The target is a PEP-CTERM protein-sorting domain-containing protein from the Telluria group.

Target sequence: MAGNAGAGVLTFQGVTFTTSFAANVLRLEIDAANPTGDWSTATTLGMLGIKDVGSFSSVSLTAAPPGGLSWLVNNNELSANGCINGANPMKVCAFGTHLALTDDMVFEFTFTGGTQNFTSPHLKVGMYEGDSPDKVGSLMSLNVPAIPEPATYGMLLAGLAMVGALARTRTR

Starting binder: DEDVDSLSDKEENDEMDDLVTFLEDQQKSGAGGQQFTYDLNAAQTLSAKIEVARQFPKLPKKYYRLFRRYERRQRRQQ

In silico complex, binder last:
């Protein structure tokens, strides 16, 4: 039950990826205002890959930055050649018009069927300069481990602290 | 040497992306028999993933050329 909501954060080459999830929706927030390293010349985002999210019958992109809802979504592995190979029913590959990098890019993926597991989604990311067909640098390819929702753990920890306080007063 | 140096940055990046995908697939298929030190929290850069790949005992030969080029480039930068 703790796995039904949570959030994860990862910074890679100056770009911070924040995942969150509730029920069958995976939300990805990207702060890409100041890319560094081999992404330092990047100005746009053109491809996203997602794997390690359990099983599903279908997936759709249900929120995106301006222009991003025109993106196509399929069940391929995101590779150097994009979303055209490596078909696998448990993978997500989203691509389309290159989207300007900002400090608050938001994507939501809605899954239907199967049993999702968003505790450690694997995110792949392809960055570009403008509309260039060539990637800037290499793909990011990393899992973003989630931490269970803080309110749930906060209530558990508060309960433990109150039990501990009562025990302390009784031992006086 | 000249053959290795003829690879473009794009070709190198594409080959590195393919290597990373290969390692990810091996990590999933290797449960129970082999443990890779491929840790998502520790290997955030492409160069860090190369260091993980060097620990892989049987890489396909096609990736050896990529490693030689990467090592040669690193020596020239130092």
């Amino acid at each position: 039950m703790a796995g039904n909501a949570g959030a994860g954060v990862l910074t890679f080459q100056g770009v911070t990826f924040t995942t969150s999830f509730a029920a069958n929706v995976l939300r990805l927030e990207i702060d890409a205002a100041n890319p560094t390293g081999d992404w330092s010349t990047a100005t746009t985002l053109g491809m996203l890959g997602i794997k390690d999210v359990g099983s599903f019958s279908s997936v759709s992109l249900t929120a995106a930055p301006p222009g991003g809802l025109s993106w196509l979504v399929n069940n391929n592995e995101l590779s150097a050649n994009g979303c055209i190979n490596g078909a696998n029913p448990m993978k997500v590959c989203a691509f389309g018009t290159h989207l300007a990098l900002t400090d608050d890019m938001v994507f939501e993926f809605t899954f239907t069927g199967g049993t999702q597991n968003f505790t450690s989604p694997h995110l792949k990311v392809g960055m570009y300069e403008g509309d260039s067909p060539d990637k800037v640098g290499s793909l990011m390819s990393l899992n973003v481990p989630a931490i269970p929702e803080p309110a749930t753990y906060g209530m558990l920890l508060a309960g433990l602290a109150m039990v501990g306080a009562l025990a302390r007063t009784r031992t006086r | 040497d000249e053959d290795v140096d003829s690879l473009s940055d794009k070709e190198e990046n594409d080959e590195m992306d393919d290597l990373v995908t290969f390692l990810e697939d091996q990590q999933k298929s290797g449960a129970g028999g082999q443990q890779f030190t491929y840790d998502l929290n520790a290997a955030q850069t492409l160069s860090a993933k190369i260091e993980v790949a060097r620990q892989f005992p049987k890489l396909p030969k096609k990736y050896y050329r990529l490693f030689r080029r990467y090592e040669r480039r690193q020596r020239r930068q130092q």

Every structure and binding effect described here is predicted by computation, not measured.

Trial 1 makes N13S, E24S and Q44N in the starting binder, the first baseline. In helix 1, Asn13 touches target Gly137, while Glu24 forms a salt bridge with target Lys51 and hydrogen bonds with His122 and Ser141. Loop residue Gln44 rests against target Phe12 and Leu142. The variant is expected to be a much weaker binder. It has no reliable pose; the shorter side chains may fail to reach their partners, though their effects cannot be separated.

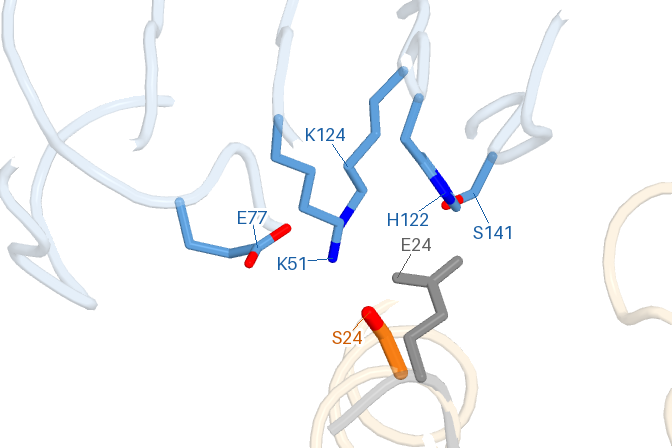
E24S on the baseline pose, with the old side chain gray, the new one orange, and target Lys51, Glu77, His122, Lys124 and Ser141 blue. Dashes in these pictures mark polar contacts in a single prediction; the discussion ignores those that don't recur across predictions.

Trial 2 changes only the glutamate facing target Lys51, His122 and Ser141, through E24H. A weaker binder is expected, and its placement is uncertain. Mostly neutral histidine probably cannot replace a carboxylate that both pairs with lysine and accepts hydrogen bonds.

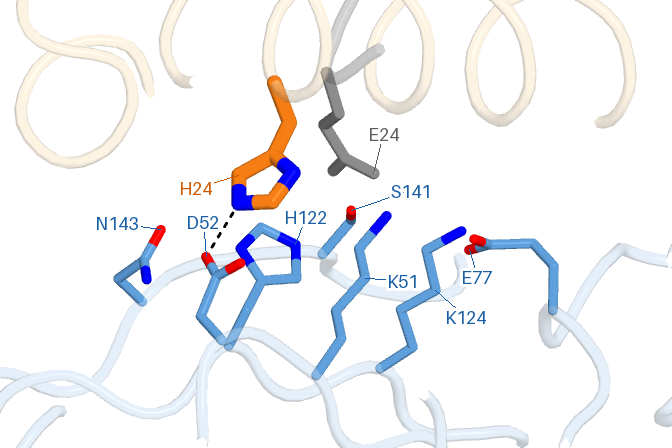
E24H among target residues including Lys51, His122, Lys124 and Ser141.

In trial 3, D25H replaces a helix 1 aspartate lying near the like charge of target Glu77. The prediction is a weaker binder. Removing an apparent repulsion is therefore not enough, and with no dependable pose the loss goes unexplained.

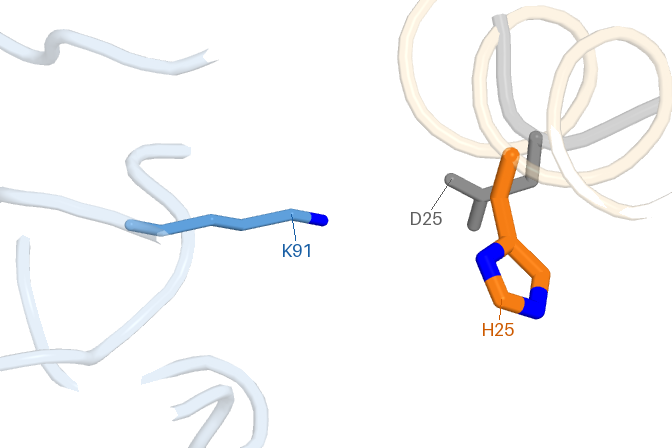
D25H with target Lys91.

Trial 4 introduces L40P in the binder's loop, where Leu40 only grazes target Leu142. This variant is expected to be a much stronger binder and becomes the baseline. Pro40 sits against target His122 and Asn143 in a shifted pose. Binder Lys10 and Asn13 gain contact with target Ser138, while binder Asp17 loses its salt bridge to target Lys135. Proline may help by stiffening the loop and offering a compact ring for packing.

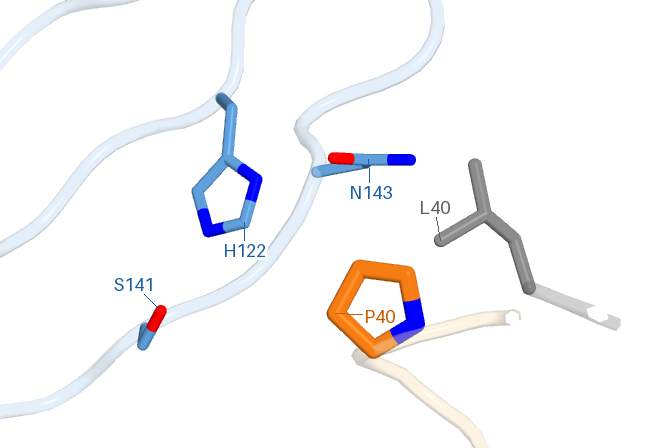
L40P in the new pose, with target His122, Ser141 and Asn143.

Trial 5 tests E15L at a helix 1 position in marginal contact with target Ala80. The result is a stronger predicted binder, so Leu15 joins Pro40 in the baseline. The leucine makes no lasting target contact, but the pose moves, returning binder Lys10 to target Asp134 and binder Asn13 to target Gly137. The benefit seems indirect, perhaps from a steadier helix or less charge in an acidic stretch.

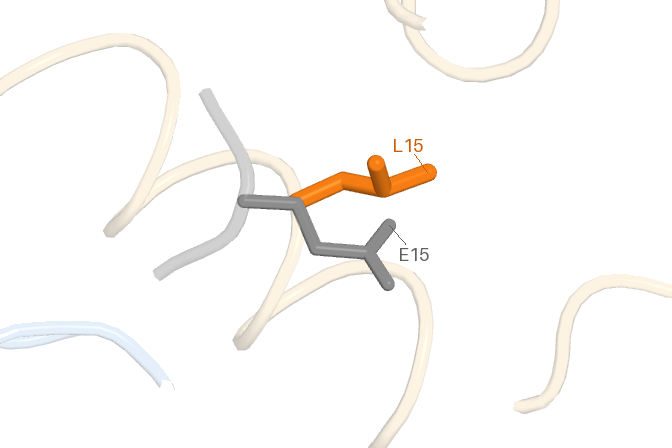
E15L in the new pose, with no target residue close enough to draw.

Trial 6 combines T21D, N41Q and Q55K. Thr21 in helix 1 touches target Glu77 and hydrogen-bonds to Ser79 and Lys124. Loop residue Asn41 lies against target Asn143 and bonds to its backbone, while Gln55 in helix 2 has no regular partner. The combination is expected to be a weaker binder. Asp21 pairs with target Lys124 but sits near Glu77, and binder Glu24 loses its own bridge to that lysine. Gln41 keeps the backbone bond but leans on target Leu142. Repulsion, competition for the lysine or altered loop packing could each contribute.

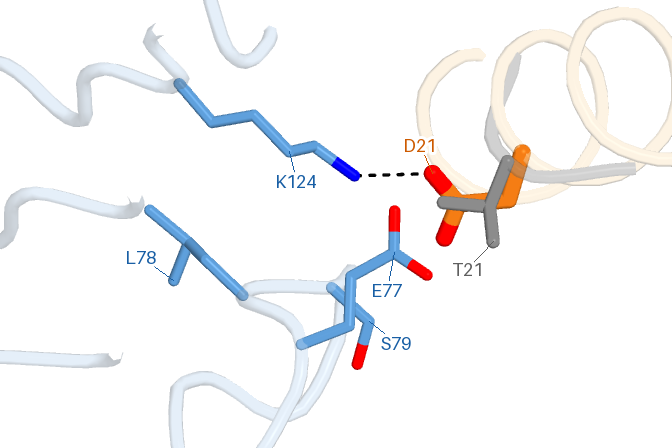
T21D with target Glu77, Leu78, Ser79 and Lys124.

Trial 7 applies N41D alone to the loop residue that bonds to target Asn143. A much weaker binder is predicted. Asp41 holds no steady contact, the pose shifts, and binder Pro40 leaves target His122. Aspartate matches asparagine in size, so the likely cause is its charge or its lack of a side-chain hydrogen-bond donor.

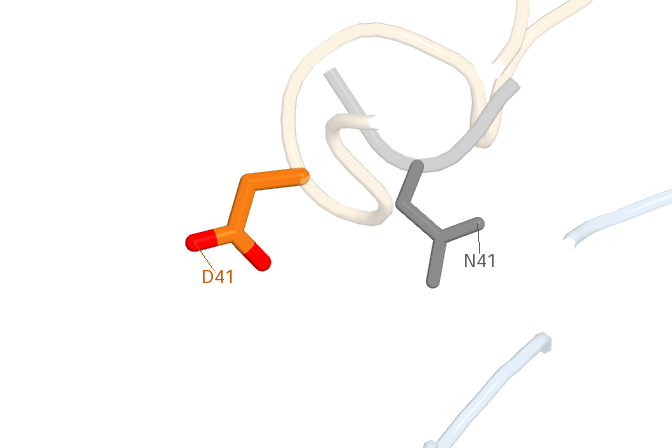
N41D in the new pose, with no target residue within drawing range.

Trial 8 brings together K10Q, D14E and Q44K. In helix 1, Lys10 touches target Asp134 and Asp14 pairs with target Lys135; in the loop, Gln44 meets target Leu142. This design is expected to be a far weaker binder. It cannot be placed with confidence. Losing a positive charge near aspartate or adding one beside leucine might hurt, but neither is isolated.

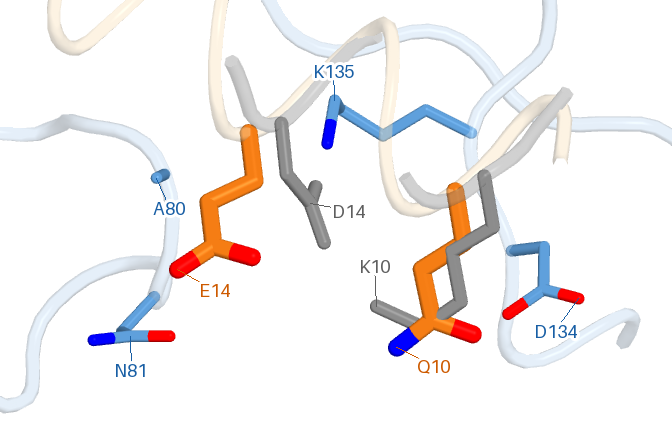
D14E and K10Q on the baseline pose, with target Ala80, Asn81, Asp134 and Lys135.

In trial 9, T45D alters a loop residue with no consistent target contact. Predicted binding is about the same, and the baseline stands. Asp45 also lacks a partner, which may explain the tolerance. Binder Asp18 gains hydrogen bonds to target Ser79 and Ala80 without evident benefit.

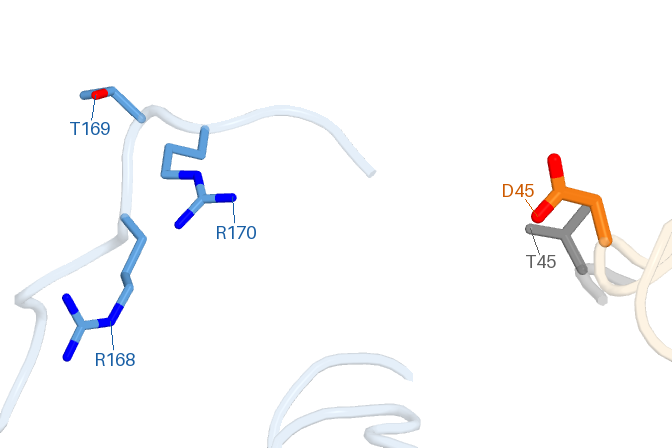
T45D with target Arg168, Thr169 and Arg170.

Trial 10 makes E24H, A48Q and K49W. Glu24 now bridges target Lys51 and Lys124 while bonding to His122 and Ser141. In helix 2, Ala48 has no stable contact and Lys49 brushes target Ser141. The expectation is a much weaker binder, and no trustworthy pose emerges. Loss of the carboxylate fits trial 2, although the bulkier helix 2 residues may add to the cost.

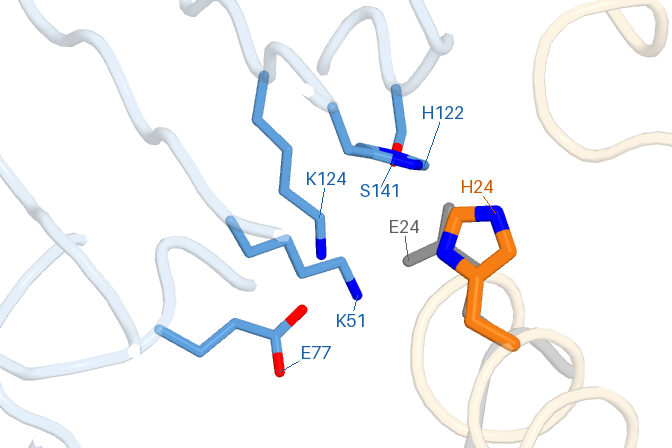
E24H on the baseline pose, with target Lys51, Glu77, His122, Lys124 and Ser141.

Trial 11 uses K10E to reverse the charge resting against target Asp134. The variant is expected to be a much weaker binder. Glu10 stays beside that aspartate, and binder Met16 and Thr21 lose contacts with target Ser138 and Ser79, respectively. Repulsion between the acids plausibly unsettles helix 1.

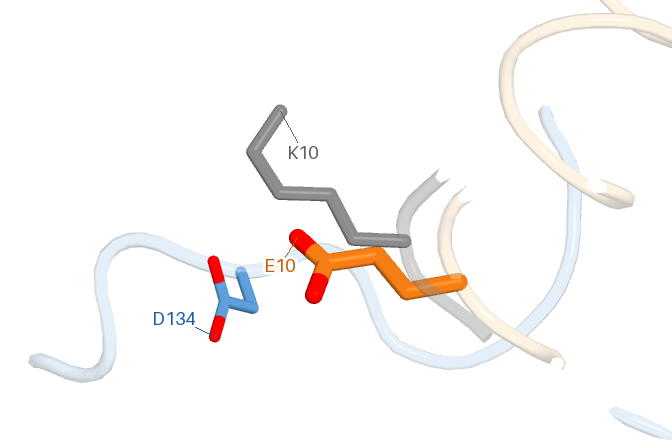
K10E with target Asp134.

Trial 12 places A48S in helix 2, where alanine has no persistent target partner. An equally strong binder, or nearly so, is expected, and the mutation is not kept. Ser48 is likewise unengaged, so the small change probably matters little. The binder Asp18 bonds seen in trial 9 reappear.

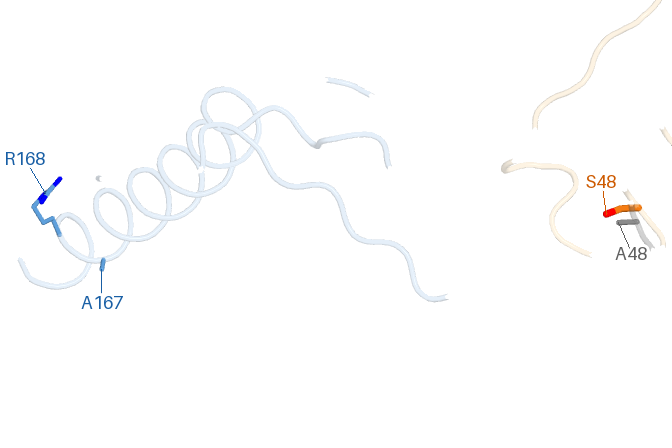
A48S with target Ala167 and Arg168.

Trial 13 returns to the loop contact with target Asn143 through N41Y. The prediction is a far weaker binder. Tyr41 retains the backbone hydrogen bond but lies against target Leu142; the pose shifts, and helix 1 loses contacts with target Ser138 and Ser79. As with glutamine, the bond alone appears insufficient, suggesting that asparagine's compact fit also matters.

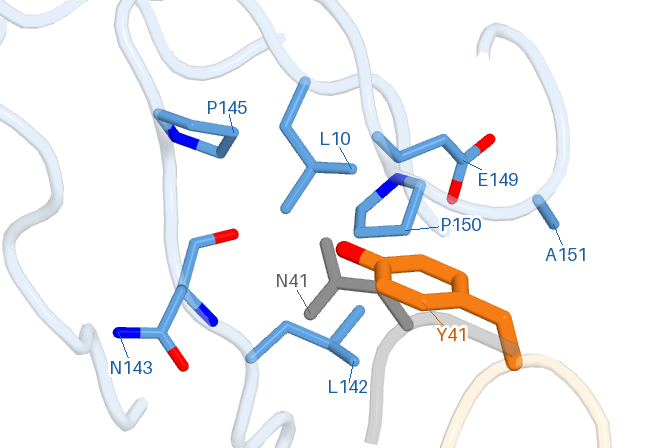
N41Y among target residues including Leu10, Leu142, Asn143 and Pro145.

Trial 14 combines D25L, K28V and Q74F. In helix 1, Asp25 is near target Glu77 and Lys28 pairs with target Asp52; Gln74 in helix 3 has no steady partner. Expected binding is essentially unchanged, and the baseline stays. Leu25 skims target Lys91, while Val28 and Phe74 make no lasting contact. The salt bridge may be dispensable, or its loss offset by other changes, such as new contact between binder Asn41 and target Leu142.

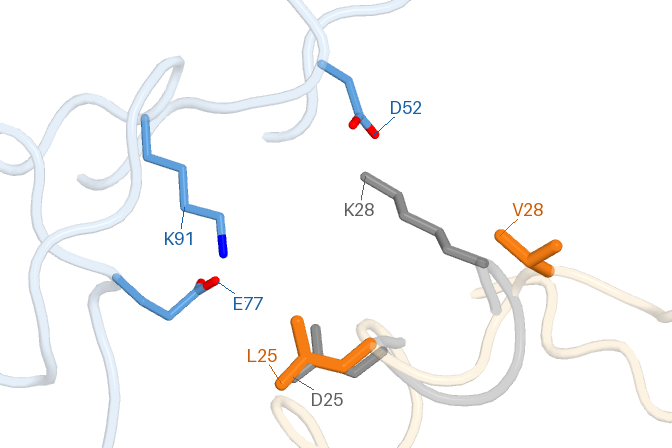
D25L and K28V with target Asp52, Glu77 and Lys91.

Trial 15 tests V20L, N41D and Q55K. Val20 in helix 1 lightly touches target Ser141, Asn41 bonds to target Asn143, and Gln55 has no regular contact. Together they are expected to give a much weaker binder. The pose is unresolved, but trial 7 suggests that N41D could suffice to explain the loss.

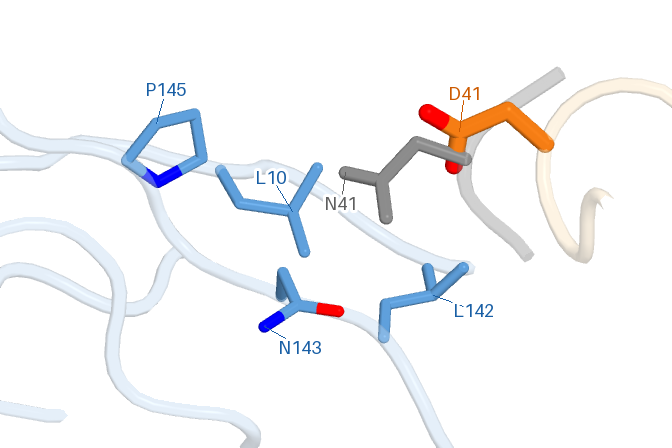
N41D with target Leu10, Leu142, Asn143 and Pro145.

Trial 16 makes D14Y, L46N and Q74E. Asp14 pairs with target Lys135, Leu46 in helix 2 grazes target Asp38 and Ser138, and Gln74 lacks a stable partner. This variant is expected to be a stronger binder, and all three mutations enter the baseline. Tyr14 lies against target Ala80 and Asn81 and hydrogen-bonds to the latter. Asn46 bonds to target Ser138, Glu74 remains unengaged, and binder Lys10 gains a salt bridge with target Asp134. Aromatic packing and added polar contacts may outweigh the lost Asp14 bridge, though no single mutation can be credited.

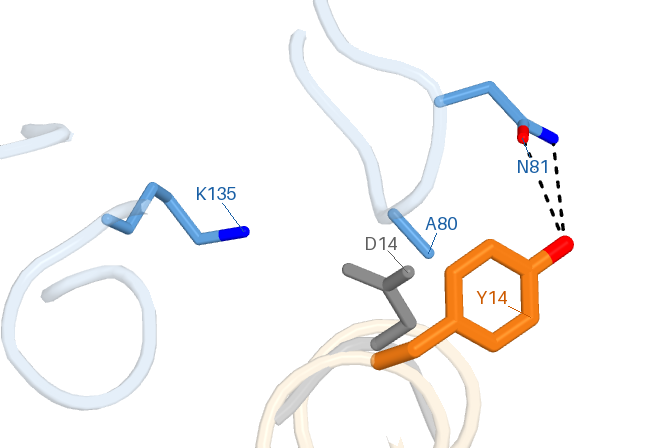
D14Y with target Ala80, Asn81 and Lys135.

Trial 17 applies D17E, N41D and N46Q. Asp17 in helix 1 nestles against target Ala80, Ser138 and Leu139, pairs with Lys135 and bonds to the Leu139 backbone. Binder Asn41 and Asn46 bond to target Asn143 and Ser138, respectively. A much weaker binder is expected, with no reliable pose. N41D is again a likely contributor, and lengthening the other two side chains may misalign their hydrogen bonds.

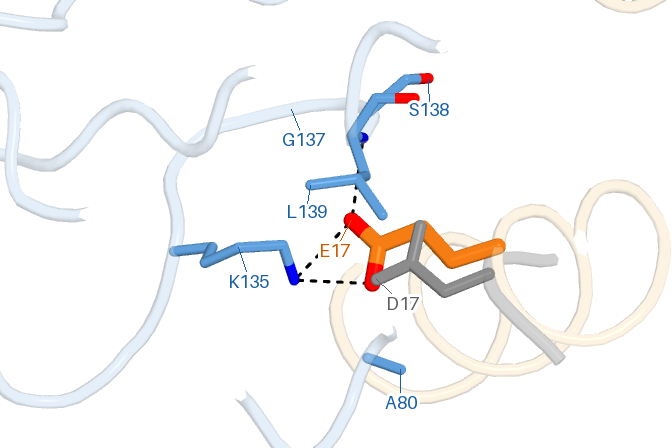
D17E with target Ala80, Lys135, Gly137, Ser138 and Leu139.

The best design is that of trial 16, carrying D14Y, E15L, L40P, L46N and Q74E. Its interface is confidently modelled, and it is expected to be a much stronger binder than the start.

Final binder: DEDVDSLSDKEENYLMDDLVTFLEDQQKSGAGGQQFTYDPNAAQTNSAKIEVARQFPKLPKKYYRLFRRYERRERRQQ

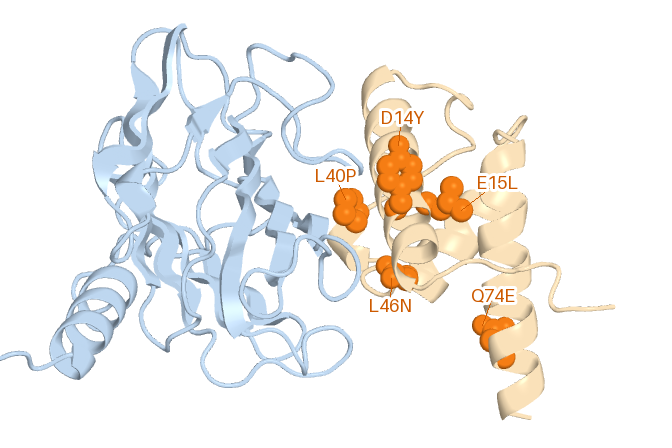
The final complex, with the target pale blue, the binder pale orange and side chains that differ from the start as orange spheres.

The predictions favor a binder that combines a largely polar helical face with a closely fitted loop. Helix 1 does best with a positive charge at position 10 beside target Asp134 and a carboxylate at 24 among target Lys51, His122, Lys124 and Ser141. Binder Asn13, Met16 and Asp17 line the target's Lys135 to Leu139 stretch, though none is tested alone. In the loop, the preference is for proline at 40 against target His122 and a short, neutral amide at 41 against target Asn143, with binder Gln44 resting on target Leu142.

Leucine at binder position 15 appears to help indirectly, while Tyr14 and Asn46 are supported only as part of a combination. Positions 45 and 48 tolerate the small changes tried. The predictions argue against an acid at 10, histidine at 24 or 25, and an acidic or bulky residue at 41.